# Fitting a nanobody to ribosomal protein uL23

The site on this target mixes two kinds of chemistry. Its loops present leucine and phenylalanine side chains, which favor burial, among charged groups and backbone atoms that need water or a polar partner. A binder must cover the first kind without stranding the second.

The target is large ribosomal subunit protein uL23 from the Patescibacteria group, or possibly one domain of it, and the binder is a 116-residue nanobody. All structures and changes in binding here come from computation, not experiment.

Target sequence: MKLRPVLTEKSMSEAKKGNYTFFVERNMNKRQIRKMIEDVFGVKVVKVRTMNIVGEVRRTNTGKKRTIKPKKKAIVTLEGKDKIDLFGEVKK

Starting nanobody: EVQLVESGGGLVQPGRSLTLSCAASGFTISGNLMGWYRQAPGKQRELVAAIIESETMYADSVKGRFTISRDNAKNSIYLQMNSLRPEDTALYYCAAKDLDTGPNYWGQGTQVTVSS

Predicted structure:
Amino acid sequence: MKLRPVLTEKSMSEAKKGNYTFFVERNMNKRQIRKMIEDVFGVKVVKVRTMNIVGEVRRTNTGKKRTIKPKKKAIVTLEGKDKIDLFGEVKK
Amino acid sequence: EVQLVESGGGLVQPGRSLTLSCAASGFTISGNLMGWYRQAPGKQRELVAAIIESETMYADSVKGRFTISRDNAKNSIYLQMNSLRPEDTALYYCAAKDLDTGPNYWGQGTQVTVSS
Repeated sequence: MKLRPVLTEKSMSEAKKGNYTFFVERNMNKRQIRKMIEDVFGVKVVKVRTMNIVGEVRRTNTGKKRTIKPKKKAIVTLEGKDKIDLFGEVKK
Repeated sequence: EVQLVESGGGLVQPGRSLTLSCAASGFTISGNLMGWYRQAPGKQRELVAAIIESETMYADSVKGRFTISRDNAKNSIYLQMNSLRPEDTALYYCAAKDLDTGPNYWGQGTQVTVSS
């Protein structure tokens, strides 16, 4: 099971506001997402929002077929003034 | 044992370029979060650039001048630093995070000094 930080200009702008964005496994619920992020980054999460990103098949400008796999995106808000350092220590 | 070894630092004039390298051993960089941090004397360590899969991010102060890249075959990441400024002077650290288990790994750092 792999947590993946979303590294886009929009997600980084939201991180400055205290809202951190990740891709997670589609079968995870908000409680599981909260615990995983708290464990991996050593922070306290007060809110988790999730969005299912539907998969699709797209054509490129050259006509090649591209399949976009369905994903679940999570946006977490931290307690107080906590910040996620992408390389933060893990609690033992 | 995980080891990250930085190289490529040095003294350069403003406006010049440098390429930093970080070779990893005991840790596979593919699929994991890799990045560069820097710390100037008397300042807090700051994230400069990060890469995971095909996605990259940069600190605002280096955007457009620095490029992070990855070579999975050499198990290495790179930082191409163009248009260097005196404020880029710092000790640059390679960092890795195991997103499955959570631990961080850090290199010893390579010094970059930008001065006339």

Numbering runs sequentially along each chain and follows no antibody scheme. In the starting model, binder Leu33, Tyr37, Leu47, Ala95, Lys97, Asn104 and Trp106 surround target Phe87. The binder's CDR2 loop lies along target Arg4 and Leu7. Each mutant is made from and compared with the current lead, initially this starting design.

## Around target Phe87 and Leu7

The first mutant is L33F+G102N. Binder Leu33, in CDR1, rests against target Leu86 and Phe87, while Gly102, in CDR3, grazes target Val40, Gly88 and Val90. Predicted binding is weaker, and the starting design stays. No reliable complex emerges, so crowding by the larger ring is only a possible explanation.

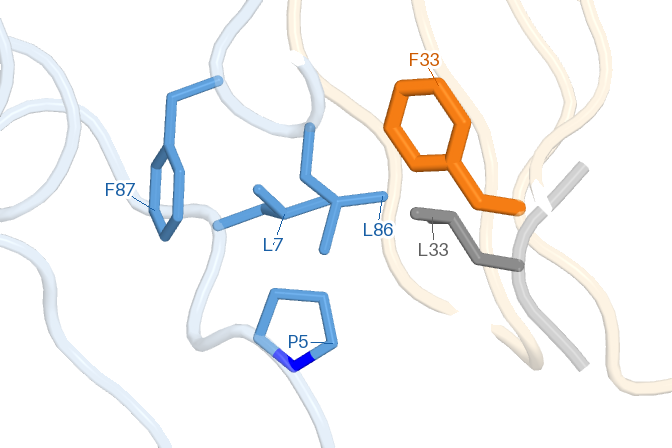
L33F is shown with the old side chain in gray, the new one in orange, and target Pro5, Leu7, Leu86 and Phe87 in blue. Only one of the repeated predictions is pictured each time, with dashes for its possible hydrogen bonds; the text counts only contacts that most of the models share.

M57I+K97R changes binder Met57, which touches target Leu7, and binder Lys97, which contacts target Phe41 and Phe87 and hydrogen-bonds to the backbone of Val40 and Gly88. Predicted binding is stronger, making this the current lead. Ile57 reaches target Met12 as well as Leu7, and binder Leu33 gains target Pro5. Arg97 keeps both aromatic contacts but not the hydrogen bonds. Broader nonpolar contact may explain the gain, though neither mutation is isolated.

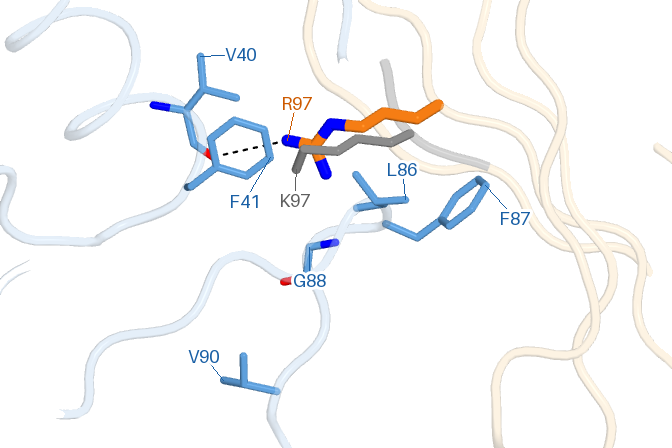
K97R is shown with target Val40, Phe41, Phe87 and Gly88.

In G31R+L33V, binder Gly31 starts with no steady partner, whereas Leu33 meets target Pro5, Leu86 and Phe87. The pair is predicted to be damaging and is dropped. Valine may be too short to span that patch, but there is no dependable structure, and the arginine could also be responsible.

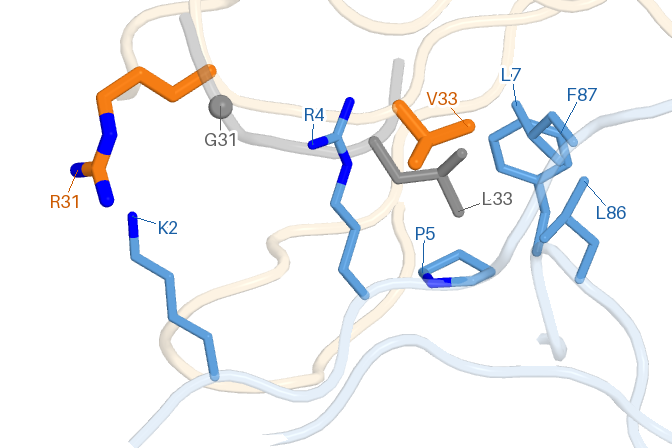
G31R+L33V is shown with target Arg4, Pro5, Leu86 and Phe87.

I52V+E55M+N104V alters two loops. Binder Ile52 touches target Arg4 and Leu7. Binder Glu55 and Asn104 lie against target Leu7 and Phe87 respectively, each hydrogen-bonding to its partner's backbone. The combination is predicted to be advantageous, and all three mutations carry forward. Met55 spreads over target Val6, Leu7 and Phe23, Val52 keeps Leu7, and Val104 keeps Phe87. Binder Arg97 gains a hydrogen bond to the backbone of target Asp85. Added nonpolar burial plausibly outweighs the lost hydrogen bonds.

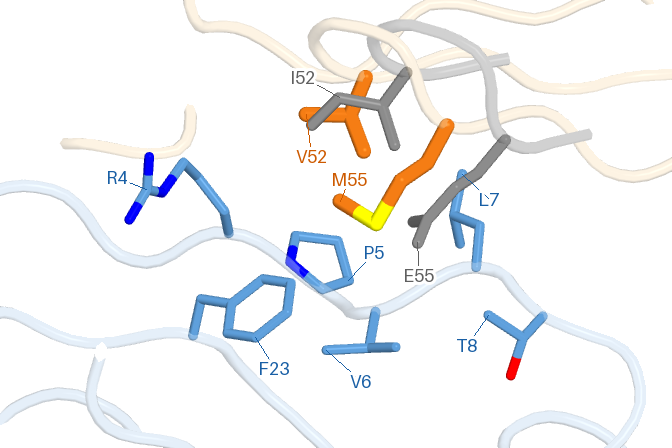
I52V+E55M is shown with target Arg4, Val6, Leu7 and Phe23.

M55V+A95V replaces the methionine on target Val6, Leu7 and Phe23, along with binder Ala95, which abuts target Phe87. Predicted binding is much weaker, and the current lead stands. The mutant cannot be placed reliably. Valine might lack reach at 55 while taking too much room at 95.

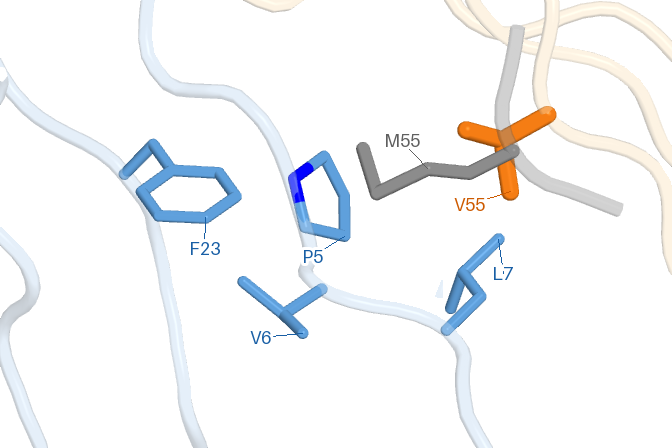
M55V is shown with target Pro5, Val6, Leu7 and Phe23.

Next comes L33I+A50I+I57Y. Binder Leu33 and Ala50 both border target Phe87, and Ile57 covers target Leu7, Thr8 and Met12. This set is predicted to be severely damaging. Extra bulk and altered branching may spoil a close fit, although no trustworthy model shows where.

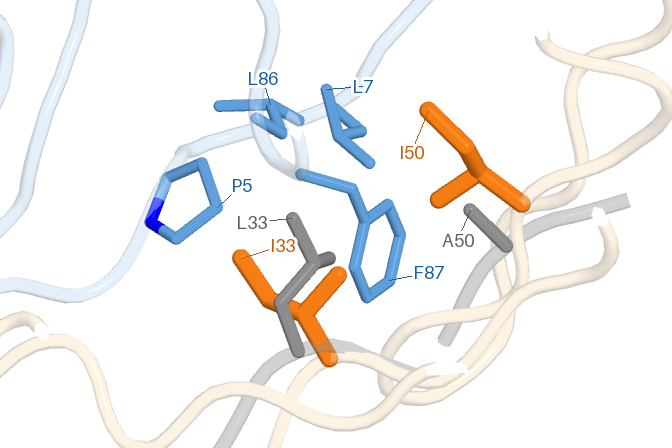
L33I+A50I is shown with target Pro5, Leu7, Leu86 and Phe87.

## CDR3 and the target's N-terminal stretch

I57T+D100Y changes the isoleucine on target Leu7, Thr8 and Met12, and binder Asp100, which forms a salt bridge with target Lys2. Predicted binding falls sharply. Thr57 retains only Leu7, while Tyr100 lies against target Met1 and Lys2 with no salt bridge. The shrunken nonpolar contact at 57 is a plausible cause, though the tyrosine may contribute.

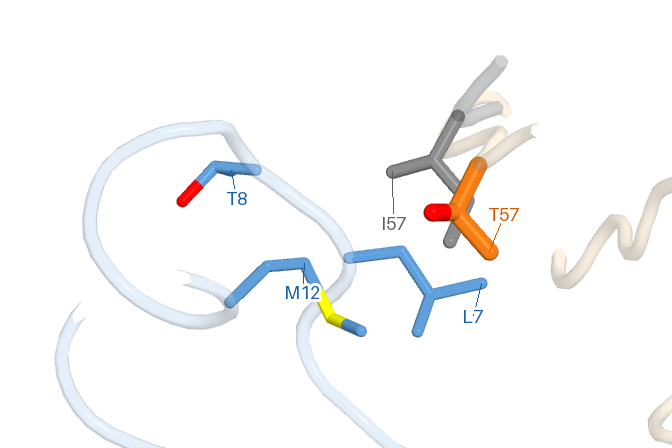
I57T is shown with target Leu7, Thr8 and Met12.

D100R alone reverses the charge of the aspartate paired with target Lys2. Predicted binding is stronger, and the mutant becomes the current lead. Arg100 only brushes target Val40, while the backbone of binder Gly31 gains a hydrogen bond to target Arg4. The arginine's own contacts do not explain the gain, which may be indirect. A modelled salt bridge is evidently not always worth keeping.

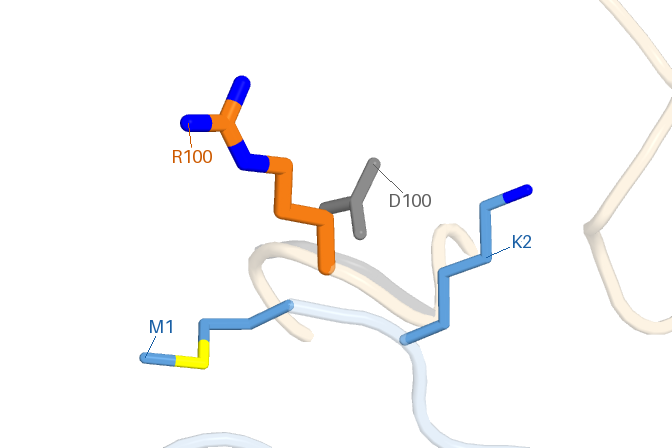
D100R is shown with target Met1 and Lys2.

I57M+R97K+V104N restores three starting residues. In the current lead, Ile57 covers target Leu7, Thr8 and Met12, and Val104 touches target Phe87. Arg97 now contacts target Phe41 and Leu86 and hydrogen-bonds to the backbone of Val40, Asp85, Leu86 and Gly88. The reversion is predicted to be highly damaging, and it yields no credible complex. Lysine keeps the charge but probably cannot reproduce the network made by arginine's broad guanidinium group. The other reversions may add to the loss.

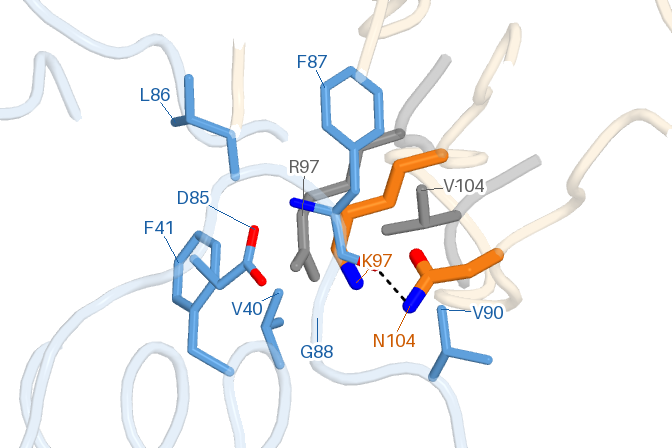
R97K+V104N is shown with target Val40, Asp85, Leu86, Phe87 and Gly88.

R97F+R100Y puts aromatic rings in place of two binder arginines, one bonded to the target backbone and one just reaching target Val40. Much weaker binding is predicted, with no settled arrangement of the partners. Phenylalanine's side chain cannot donate hydrogen bonds, which makes position 97 the likelier source.

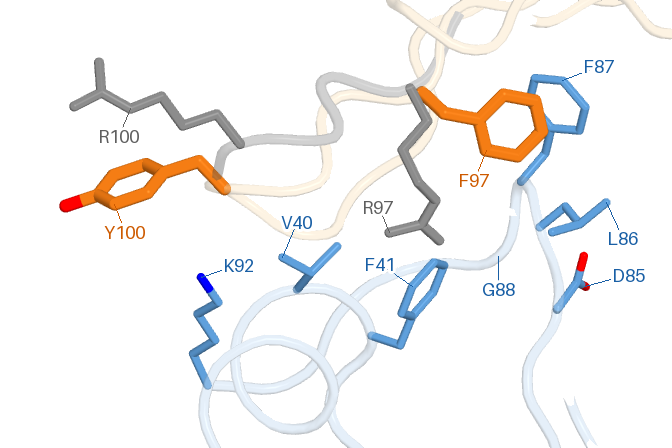
R97F+R100Y is overlaid on the earlier design's pose, with target Val40, Phe41, Asp85 and Leu86.

M55E+V104N returns polar side chains to the binder positions facing target Val6, Leu7 and Phe23, and target Phe87. Predicted binding is weaker, so the current lead is kept. Both original backbone hydrogen bonds return, and Glu55 adds a salt bridge to target Arg4. Binder Arg45 gains target Gly88 and Val90, and binder Val52 gains Arg4, but the bonds from binder Gly31 to Arg4 and binder Arg97 to Gly88 vanish. Polar groups must shed water to bind, and the new contacts may not repay that cost.

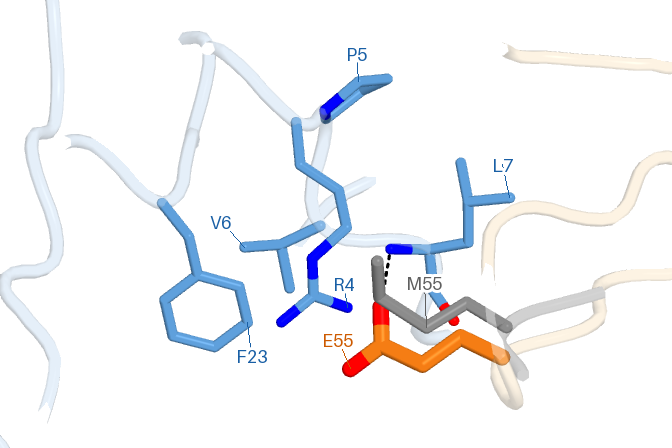
M55E is shown with target Arg4, Val6, Leu7 and Phe23.

## CDR2 and the neighboring loops

I51F enlarges a binder residue that has only glancing contact with target Leu7. The mutation is predicted to be very damaging, and the bound geometry is uncertain. Direct contacts offer little explanation. The ring may instead disturb the nanobody's own packing beneath CDR2.

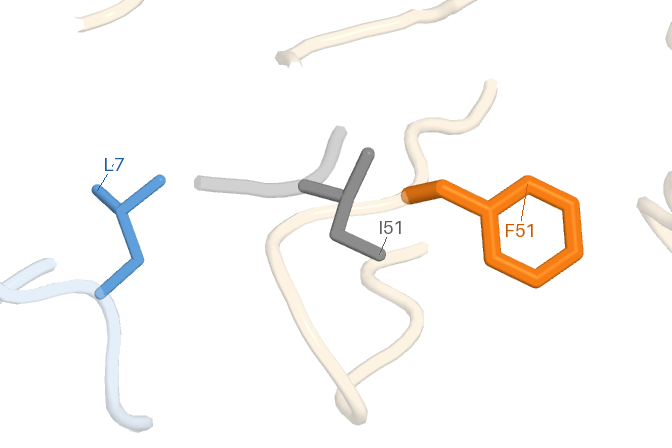
I51F is shown with target Leu7.

M55Y+R97I+G102F replaces the methionine over target Val6, Leu7 and Phe23, the backbone-binding arginine, and a glycine that skims target Val40 and Val90. Predicted binding is far weaker. No reliable structure separates the effects, but isoleucine cannot make arginine's hydrogen bonds, and either ring might crowd the interface.

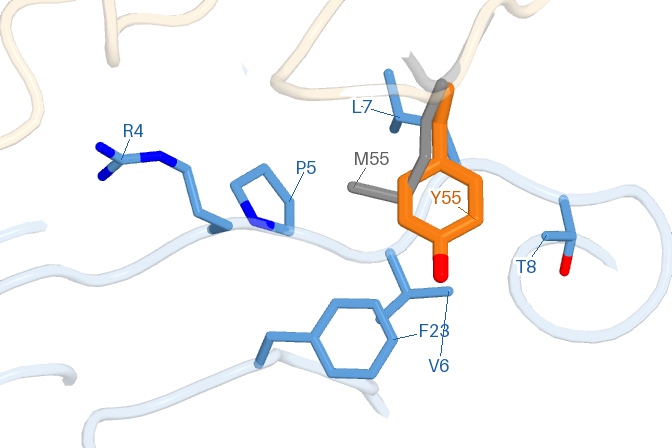
M55Y is overlaid on the earlier design's pose, with target Val6, Leu7, Thr8 and Phe23.

V52Y+T56Y centers on target Leu7, which binder Val52 contacts and Thr56 scarcely reaches. The prediction is a large loss of binding. Two tyrosines may be more than this part of CDR2 can accommodate, though the complex is too uncertain to show it.

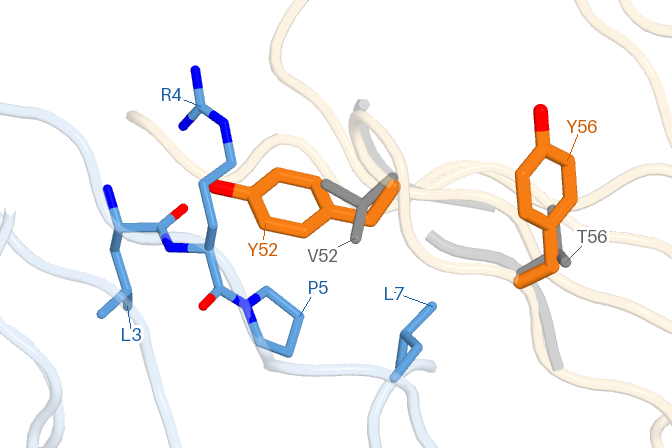
V52Y+T56Y is overlaid on the earlier design's pose, with target Leu3, Arg4, Pro5 and Leu7.

G31D+V52I changes the glycine whose backbone bonds to target Arg4 and the valine on target Leu7. Predicted binding weakens. Ile52 touches both Arg4 and Leu7, but Asp31 finds no lasting partner. Losing the backbone hydrogen bond may be the cost, and placing an acid near an arginine does not guarantee a salt bridge.

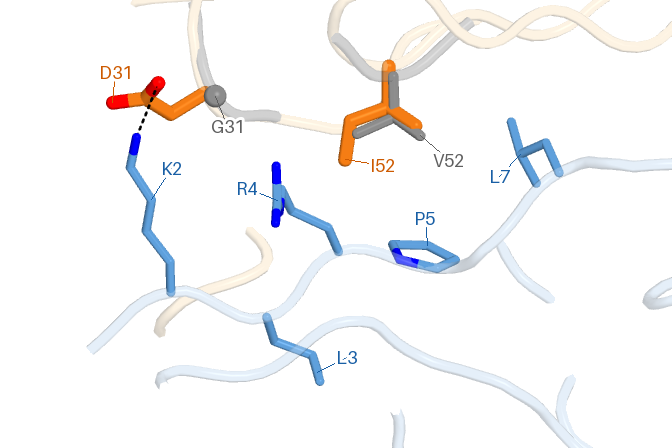
G31D+V52I is shown with target Lys2, Arg4, Pro5 and Leu7.

A50E replaces a small binder residue lying just within reach of target Leu7 and Phe87. It is predicted to be strongly damaging. No convincing complex results, but a likely reason is that a larger, charged group fits poorly between two nonpolar side chains.

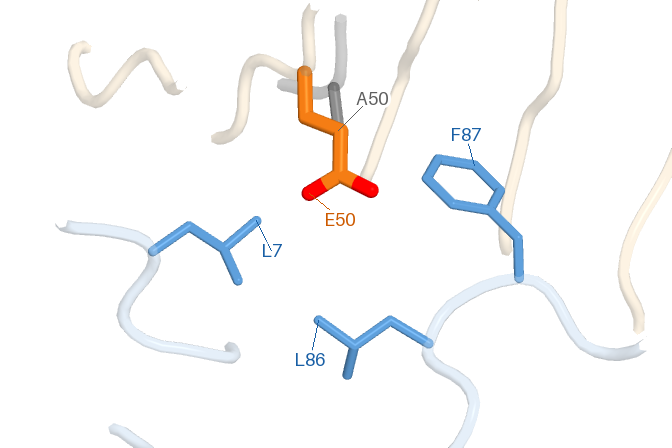
A50E is shown with target Leu7, Leu86 and Phe87.

R97S+R100D exchanges the arginine bonded to the backbone around target Leu86 and the arginine near target Val40. Predicted binding drops steeply, and the mutant has no dependable placement. Serine is probably too short to bridge those backbone groups, and aspartate at 100 has already fared worse than arginine.

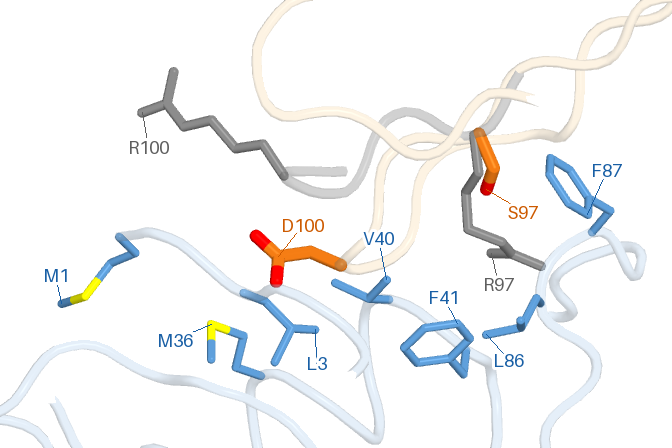
R97S+R100D is overlaid on the earlier design's pose, with target Val40, Phe41, Leu86 and Phe87.

E53D+T56A shortens binder Glu53, which lies against target Arg4 in a salt bridge, and binder Thr56, at the edge of target Leu7. The pair is predicted to be advantageous and is carried forward. Asp53 keeps the salt bridge, and Ala56 remains marginal. The contacts are essentially unchanged and do not explain the gain.

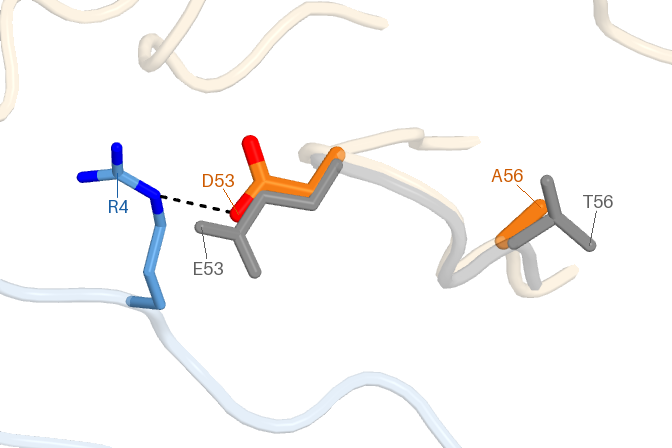
E53D+T56A is shown with target Arg4.

## The whole interface

The best design overall is I52V+E53D+E55M+T56A+M57I+K97R+D100R+N104V. Its predicted binding is much stronger than that of the starting nanobody, and its interface is modelled with moderate confidence.

Final nanobody: EVQLVESGGGLVQPGRSLTLSCAASGFTISGNLMGWYRQAPGKQRELVAAIVDSMAIYADSVKGRFTISRDNAKNSIYLQMNSLRPEDTALYYCAARDLRTGPVYWGQGTQVTVSS

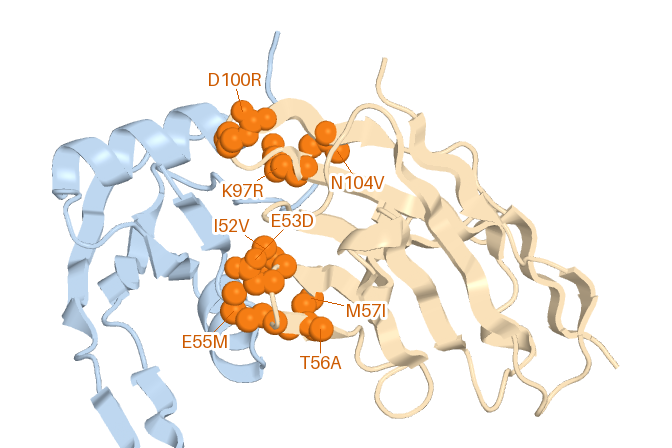
The final complex is shown with the target in pale blue, the binder in pale orange, and side chains that differ from the start as orange spheres.

The predictions favor a close nonpolar enclosure for target Phe87, built from binder Leu33, Tyr37, Leu47, Val104 and Trp106, with small alanines at 50 and 95. Around target Leu7 they favor aliphatic side chains: a compact valine at 52, a long methionine at 55 that reaches target Phe23, and an isoleucine at 57 that reaches target Met12.

The favored polar contacts are specific. Binder Arg97 bonds to the target backbone, Asp53 and the Gly31 backbone hold target Arg4, and Lys63 pairs with target Glu9, although binder Asp60 leaves a like charge nearby. At binder position 100, arginine is preferred to aspartate.

The predictions argue most directly against glutamate at 50 and phenylalanine at 51, each tested alone. With less certainty, because the mutations came in groups, they also disfavor replacing Leu33 or Arg97, adding tyrosines to CDR2, and trading the nonpolar contacts at 55, 57 and 104 for polar ones.